# Shaping a nanobody against L-idonate 5-dehydrogenase

The target was L-idonate 5-dehydrogenase from Enterobacteriaceae, possibly just one domain of the enzyme.

Target sequence: MQVKTQSCVVAGKKTVAVTEQTIDWNNNGTLVQITRGGICGSDLHYYQEGKVGNFMIKAPMVLGHEVIGKVIHSDSSELHEGQTVAINPSKPCGHCKYCIEHNENQCTDMRFFGSAMYFPHVDGGFTRYKMRRNVAMCPLSGQS

Starting nanobody: EVQLVESGGGLVQAGGSLRLSCVASGITIDYLPLAWYRQPPGNERDWVATIYGTLTVYADSVKGRFTVSRDNAKNTLYLQMNSLEPEDTATYYCWDRMRDIWGQGTLVTVSS

Modelled complex:
């Protein structure tokens, strides 16, 4: 299933655009409609300076790593349509010894979305829709 | 099966032009965020250009010389490369960022 979304993309110093694109949801994980996003200092530095520390924007990247949304579809029996979740920005590699042992929090090749530390850059959460693995979903108490 | 196949590479003199093609199968490319990357011999892969629907963004090193277009009827992304220089020598890749799928690449060699 293809879903149209709009994303806030940085492509260099003081260069930001809202783009239209499609994403796939293939019944593998959770499709989230993003409803709130926090802006932090790194997002501002990517916009203002084109970098954070030594991590330069070398290709277009969606900003944002602190986002909350509503579940649209999920292949998990523990997540329900309309449920409010926060998205864990950490992405364990899935193939190191810690990930194989189900100790993903100790992953040796951890990725963070909304970061230029990696190339190609890892897209963040300032988009209307985002697809993530079920383990990245953190239900929020008091949702209703 | 989703596949991306690049073609159109070859040997060209400096100052010349080439048009690369990326043919997609198993998907329609309408509004897909597709990109061109290149890997110079012995070097890291570099971003060249990305197309988002109708918006295209270019690396500074190719702006004004390279143009991306897509032909939805042929399900094909193009890279028109003009005013080629030896520094443009690389294997050029088409990338679907949403599926993290790369083509196998097409070699462009620019001789001085």
């Amino acid at each position: 299933m293809q879903v149209k979304t709009q994303s806030c993309v940085v492509a260099g110093k003081k260069t930001v655009a809202v783009t239209e694109q499609t994403i796939d949801w293939n019944n593998n994980g959770t499709l989230v409609q993003i409803t709130r996003g926090g802006i932090c200092g790194s997002d501002l530095h990517y916009y203002q300076e084109g970098k954070v520390g030594n991590f330069m924007i070398k290709a277009p990247m969606v900003l944002g790593h602190e986002v909350i949304g509503k579940v649209i579809h999920s292949d998990s029996s523990e997540l329900h349509e309309g449920q409010t979740v926060a998205i864990n920005p950490s992405k364990p590699c899935g193939h190191c010894k810690y990930c194989i042992e189900h100790n993903e929090n100790q992953c040796t090749d951890m990725r963070f979305f909304g970061s230029a530390m990696y190339f190609p850059h890892v897209d963040g959460g300032f988009t209307r829709y985002k697809m993530r693995r079920n383990v990245a979903m953190c239900p929020l108490s008091g949702q209703s | 099966e989703v596949q991306l196949v690049e073609s159109g590479g070859g040997l060209v003199q400096a100052g010349g032009s080439l048009r690369l093609s990326c043919v997609a199968s198993g998907i329609t490319i309408d509004y897909l965020p597709l990109a061109w990357y290149r890997q110079p011999p012995g070097n890291e892969r570099d971003w060249v250009a990305t197309i988002y629907g109708t918006l295209t963004v270019y690396a500074d090193s190719v702006k004004g010389r390279f143009t991306v277009s897509r032909d939805n009827a042929k399900n094909t992304l193009y890279l028109q490369m003009n005013s080629l220089e030896p520094e443009d020598t690389a294997t050029y890749y088409c990338w679907d960022r949403m599926r993290d799928i790369w083509g196998q690449g097409t070699l462009v060699t620019v001789s001085s």

The site combined strand residues between Gln2 and Asp24 with loops around Pro60 and Pro120. Numbering runs sequentially along each chain, without an antibody scheme, and all substitutions are in the nanobody. Nothing was measured in the lab: both structures and outcomes are computed predictions.

## Trial 1

Relative to the starting design, Pro33Asn in CDR1 was predicted to favor complex formation. Proline had rested against the target's Gln21, whereas asparagine packed on Thr22 and hydrogen-bonded to its backbone. An amide suits exposed strand backbone, which probably explains the gain. Asn33 was carried forward.

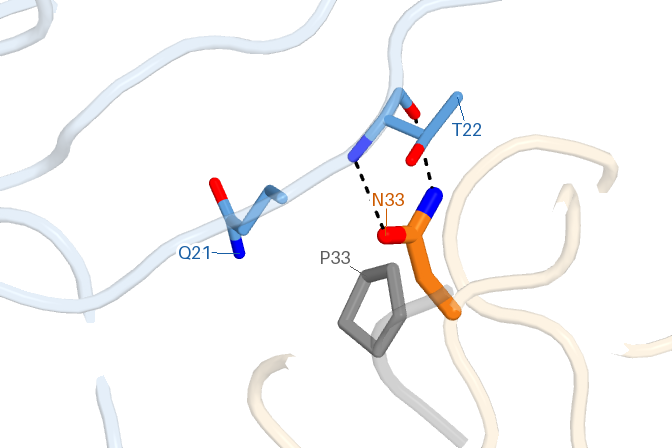
Pro33Asn beside the target's Gln21 and Thr22, with the old side chain gray, the new one orange and target residues blue. Dashes in these pictures mark polar contacts in a single prediction; only those that persist from model to model count as bonds in the text.

## Trial 2

With Tyr52Val in CDR2 and Arg97Ile in CDR3, predicted affinity fell sharply. Tyrosine had covered the target's Val9, Thr19, Gln21 and Pro60, while arginine formed a salt bridge with Asp123. The variant could not be placed reliably, and either loss might have been responsible. Both substitutions were dropped.

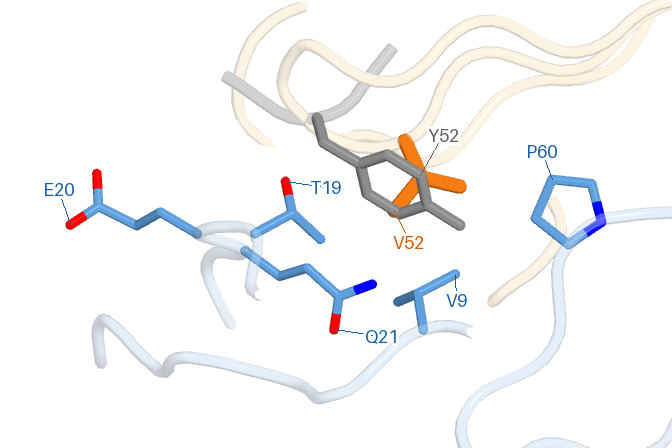
Tyr52Val with the target's Val9, Thr19, Gln21 and Pro60.

## Trial 3

With Tyr52Asp, the modelled complex seemed more loosely bound. Aspartate hydrogen-bonded to the target's Gln21 but gave up the ring's broad packing. New contacts formed nearby, though the binder's Met98 left the target's Ile23. One polar bond apparently could not repay those losses, and tyrosine stayed.

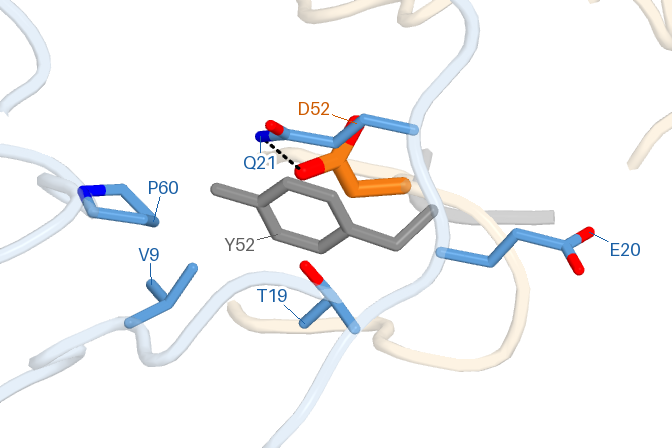
Tyr52Asp with the target's Thr19, Gln21 and Pro60.

## Trial 4

Tyr52Ser yielded a binder predicted to grip far less firmly than the best design so far. Serine only grazed the target's Thr19, Glu20 and Gln21, and was probably too short to supply either packing or a useful hydrogen bond. It was discarded.

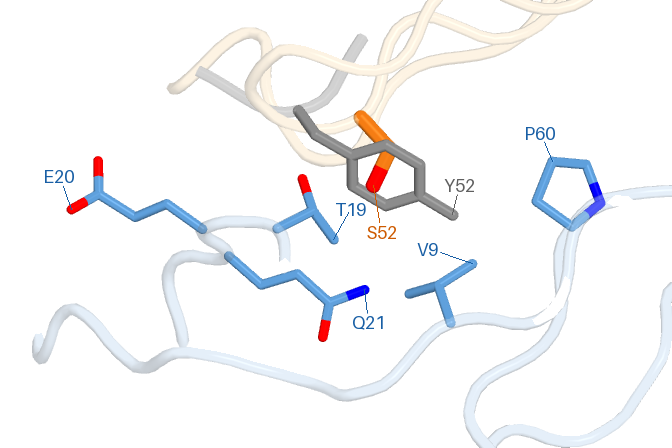
Tyr52Ser with the target's Thr19, Glu20 and Gln21.

## Trial 5

Thr50Arg in CDR2 was predicted to disfavor complex formation strongly and was dropped. Threonine had just brushed the target's Pro60. No dependable pose emerged for the variant, but a long, charged side chain may have been hard to accommodate there.

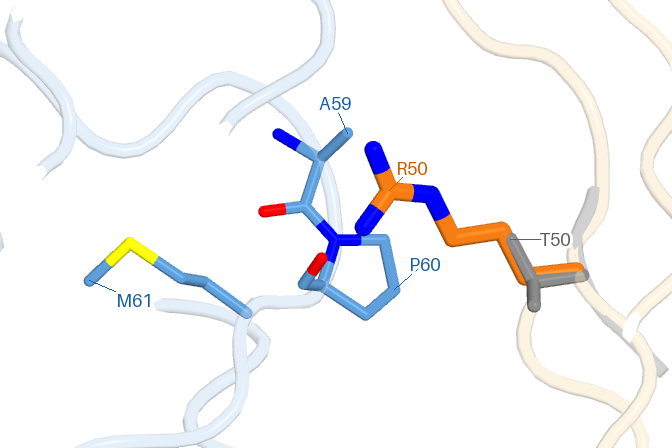
Thr50Arg, overlaid on the earlier pose, with the target's Ala59, Pro60 and Met61.

## Trial 6

As a result of Tyr52Asn and Leu55Thr, both in CDR2, computed affinity decreased steeply. Leucine had made only glancing contact with the target's Thr19, so losing the tyrosine's packing was the likelier cause, though the uncertain pose could not confirm it. Neither was kept.

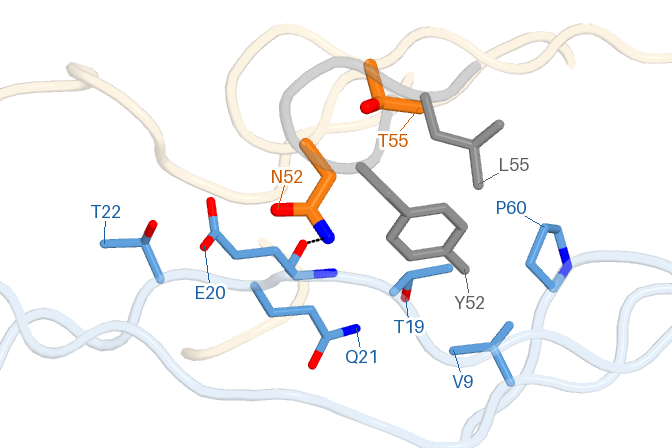
Tyr52Asn and Leu55Thr with the target's Thr19, Gln21 and Pro60.

## Trial 7

With Tyr31Trp in CDR1 and Gly53Glu in CDR2, the predicted complex seemed looser. Tyrosine had packed on the target's Gln2; tryptophan lay on Lys4 and Thr22. Where glycine had skimmed the target's Glu20, glutamate formed a salt bridge with Lys4 but pressed against Glu20's like charge. Repulsion may have outweighed the gains. The pair was set aside.

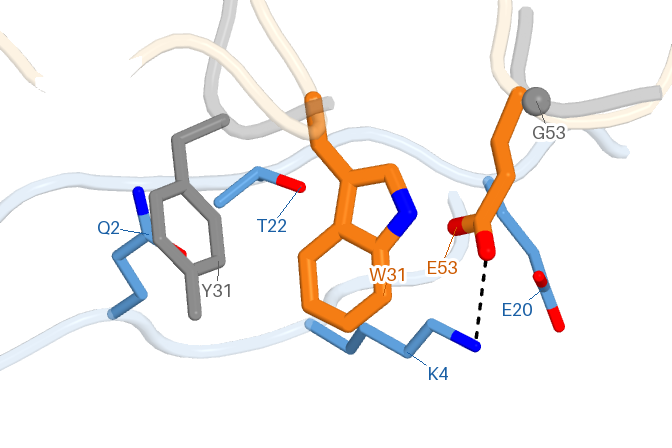
Tyr31Trp and Gly53Glu with the target's Gln2, Lys4, Glu20 and Thr22.

## Trial 8

Asp30Asn in CDR1 and Tyr52Lys gave a much weaker predicted grip, and both were dropped. Aspartate had scarcely reached the target's Thr22, which pointed suspicion at the lost tyrosine ring. Without a credible pose, the effects could not be separated.

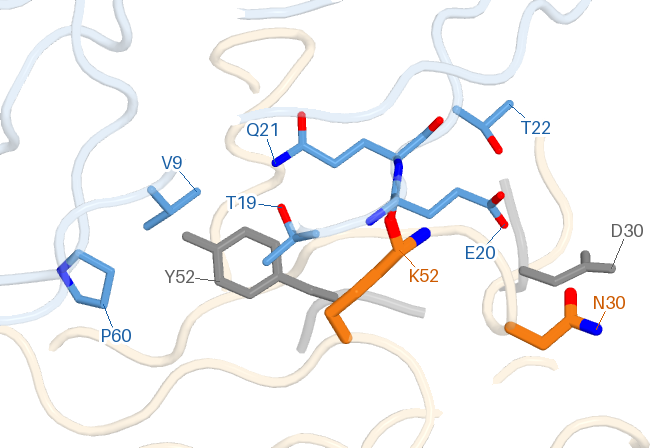
Asp30Asn and Tyr52Lys with the target's Thr19, Gln21, Thr22 and Pro60.

## Trial 9

Relative to the best design so far, Tyr31Trp with Val57Met in CDR2 was predicted to favor the complex. Where tyrosine had packed only on the target's Gln2, tryptophan spanned Gln2, Val3, Lys4 and Thr22, hydrogen-bonding to Gln2 and, through its backbone, to Thr22. Valine had hardly reached the target's Ala11 and Pro60; the longer methionine settled on Val9 and Pro60.

The binder's Asn33 also gained a hydrogen bond to the target's Thr22. Both larger side chains plausibly improved the fit, though neither was tested alone. Both were carried forward.

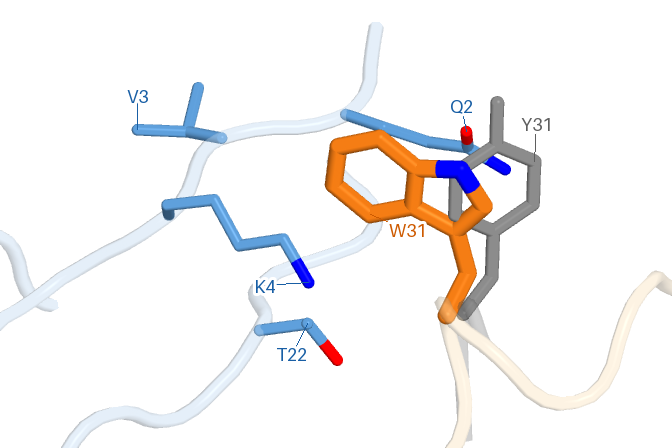
Tyr31Trp with the target's Gln2, Val3, Lys4 and Thr22.

## Trial 10

Following Ile27Ser in CDR1 and Tyr52Glu, predicted affinity increased. Position 27 stayed marginal, near the target's Gln2. Glutamate gave up the tyrosine's packing on the target's Glu20 and Pro60, but hydrogen-bonded to Thr19 and Gln21 while packing on both. The binder's Gly53 gained a backbone-to-backbone hydrogen bond with the target's Glu20, and Leu55 and Met57 closed onto Thr19.

One methylene longer than aspartate, glutamate may have had the reach to engage both polar partners, although Ser27 and the newly acquired Trp31 and Met57 cloud that comparison. Both substitutions were kept.

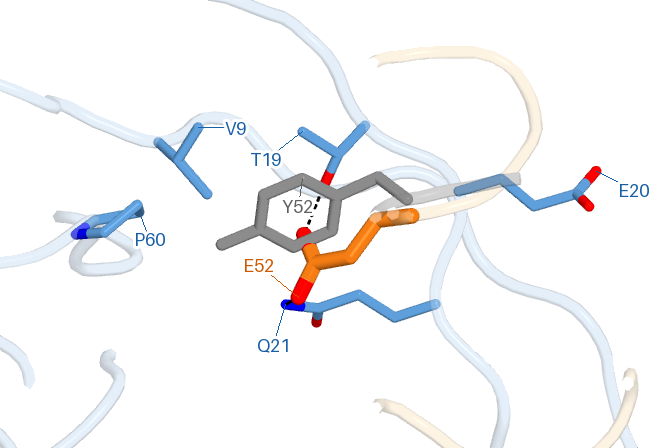
Tyr52Glu with the target's Thr19, Glu20, Gln21 and Pro60.

## Trial 11

With Asp30Val and Thr50Pro, the modelled complex seemed far more loosely bound. Proline packed on the target's Pro60, which threonine had only brushed, but position 30 lost its backbone hydrogen bond to Lys4. The binder's Trp31 and Asn33 also shed contacts, suggesting that CDR1 had shifted. Neither substitution was retained.

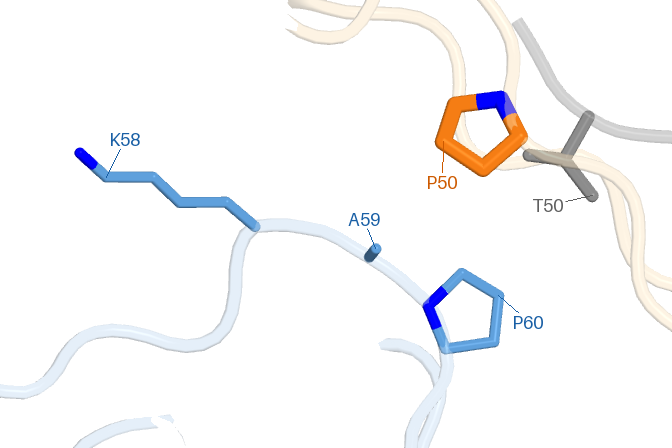
Thr50Pro with the target's Lys58, Ala59 and Pro60, the earlier binder overlaid on the new pose.

## Trial 12

Leu32Ile in CDR1 and Gly53Ala yielded a binder expected to grip less firmly, and were dropped. Position 32 still only grazed the target's Thr22. Alanine packed on the target's Glu20 in place of glycine's backbone bond; the binder's Thr54 bonded to that backbone instead, and Met57 left Thr19. Even a methyl group may have disturbed this close approach.

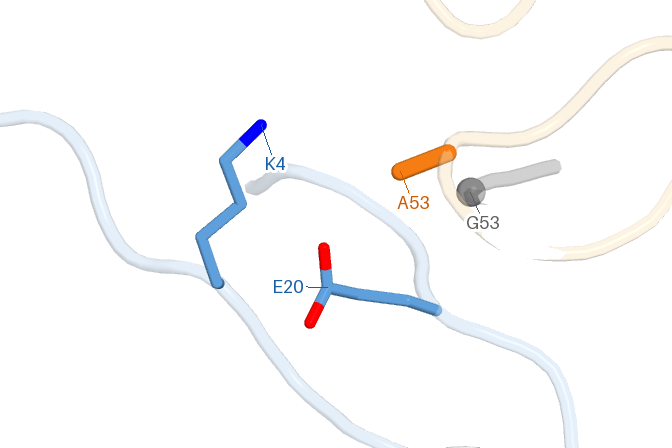
Gly53Ala with the target's Lys4 and Glu20.

## Trial 13

Glu52Arg and Met57Thr were predicted to disfavor the complex heavily, leaving no convincing pose. Together they removed the glutamate bonded to the target's Thr19 and Gln21 and the methionine covering Val9, Thr19 and Pro60. Either loss might have sufficed, and both substitutions were discarded.

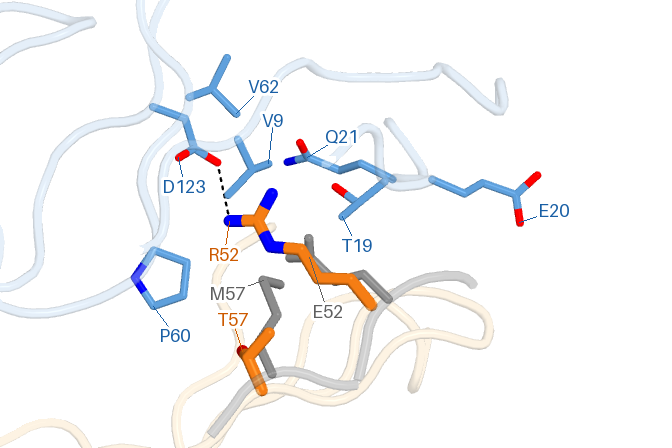
Glu52Arg and Met57Thr with the target's Val9, Thr19, Gln21 and Pro60.

## Trial 14

As a result of Leu32Tyr, computed affinity decreased, so leucine stayed. Both side chains lay only lightly against the target's Thr22. Although the binder's Met98 gained packing there, Asp30 lost its bond to the target's Lys4 and Trp31 left Gln2 and Val3. The ring probably acted indirectly, by displacing CDR1.

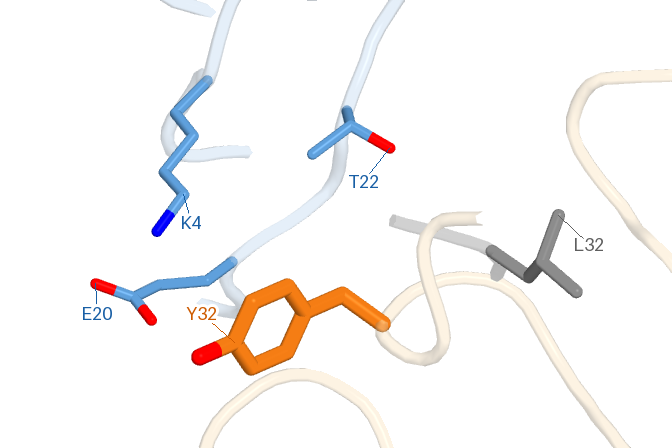
Leu32Tyr with the target's Lys4, Glu20 and Thr22, the earlier binder overlaid on the new pose.

## Trial 15

With Leu32Ser and Arg97Thr, the predicted complex seemed much looser and had no reliable pose. Leucine had made little target contact, but arginine had bonded to the target's Pro60 backbone and paired with Asp123, a role threonine lacks the length and charge to fill. Either substitution could have contributed; neither was kept.

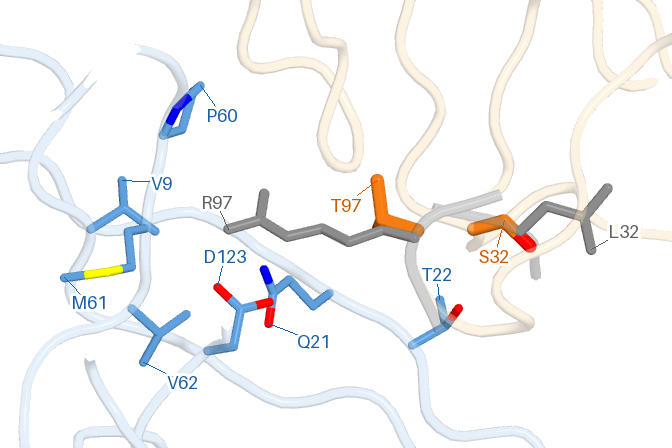
Leu32Ser and Arg97Thr, overlaid on the earlier pose, with the target's Thr22, Pro60 and Asp123.

## Trial 16

Arg97Tyr yielded a binder predicted to grip far less firmly than the best design so far, and was dropped. Its pose was unresolved, but this substitution isolated the arginine. Bulk alone apparently could not replace a positive group linking the target's Asp123 and Pro60 backbone.

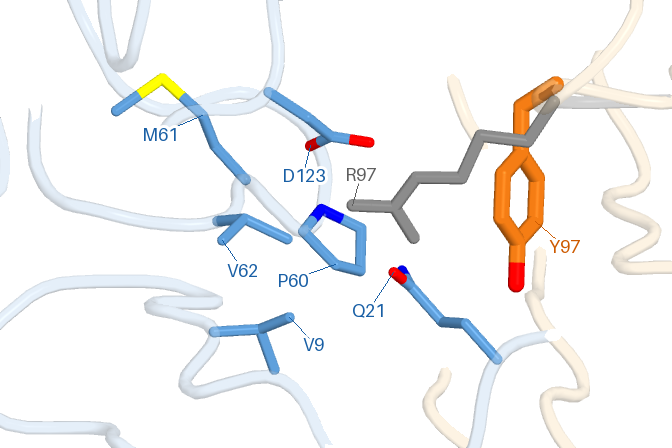
Arg97Tyr, overlaid on the earlier pose, with the target's Pro60 and Asp123.

## What this target wants

The best design overall came from trial 10 and carried Ile27Ser, Tyr31Trp, Pro33Asn, Tyr52Glu and Val57Met. Its interface was modelled with confidence, and its predicted binding was far stronger than the starting design's.

Final nanobody: EVQLVESGGGLVQAGGSLRLSCVASGSTIDWLNLAWYRQPPGNERDWVATIEGTLTMYADSVKGRFTVSRDNAKNTLYLQMNSLEPEDTATYYCWDRMRDIWGQGTLVTVSS

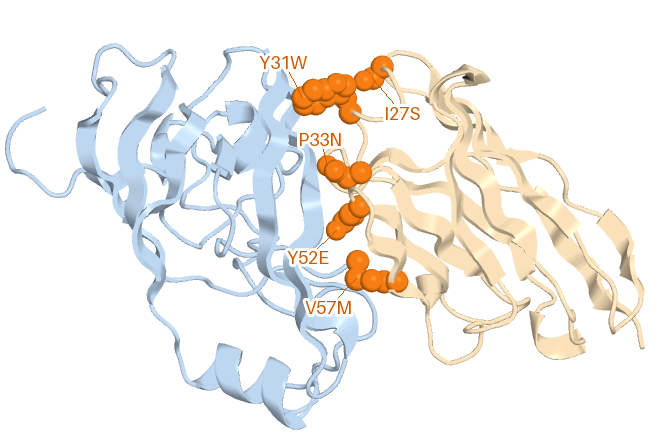
The final complex, with the target pale blue, the binder pale orange and side chains differing from the start as orange spheres.

The predictions favor hydrogen bonds along the target's Thr19 to Thr22 strand, supplied by the binder's Asn33, Glu52 and Gly53 backbone. They favor large side chains on either side: Trp31 over the target's Gln2 to Lys4, and Met57 on Val9 and Pro60. Binder position 97 appears to need arginine, facing the target's Asp123.

The binder's Tyr37, Trp47, Trp95 and Trp102 packed on the target's proline-bearing loops, Met98 lay on Ile23, and Arg99 paired with Asp24, but none of these was varied.

The predictions argue against short side chains at binder position 52, arginine at 50 and tyrosine at 32. More tentatively, since the evidence came from paired substitutions, they disfavor positive charge at 52, any side chain at 53, and valine at 30 together with proline at 50.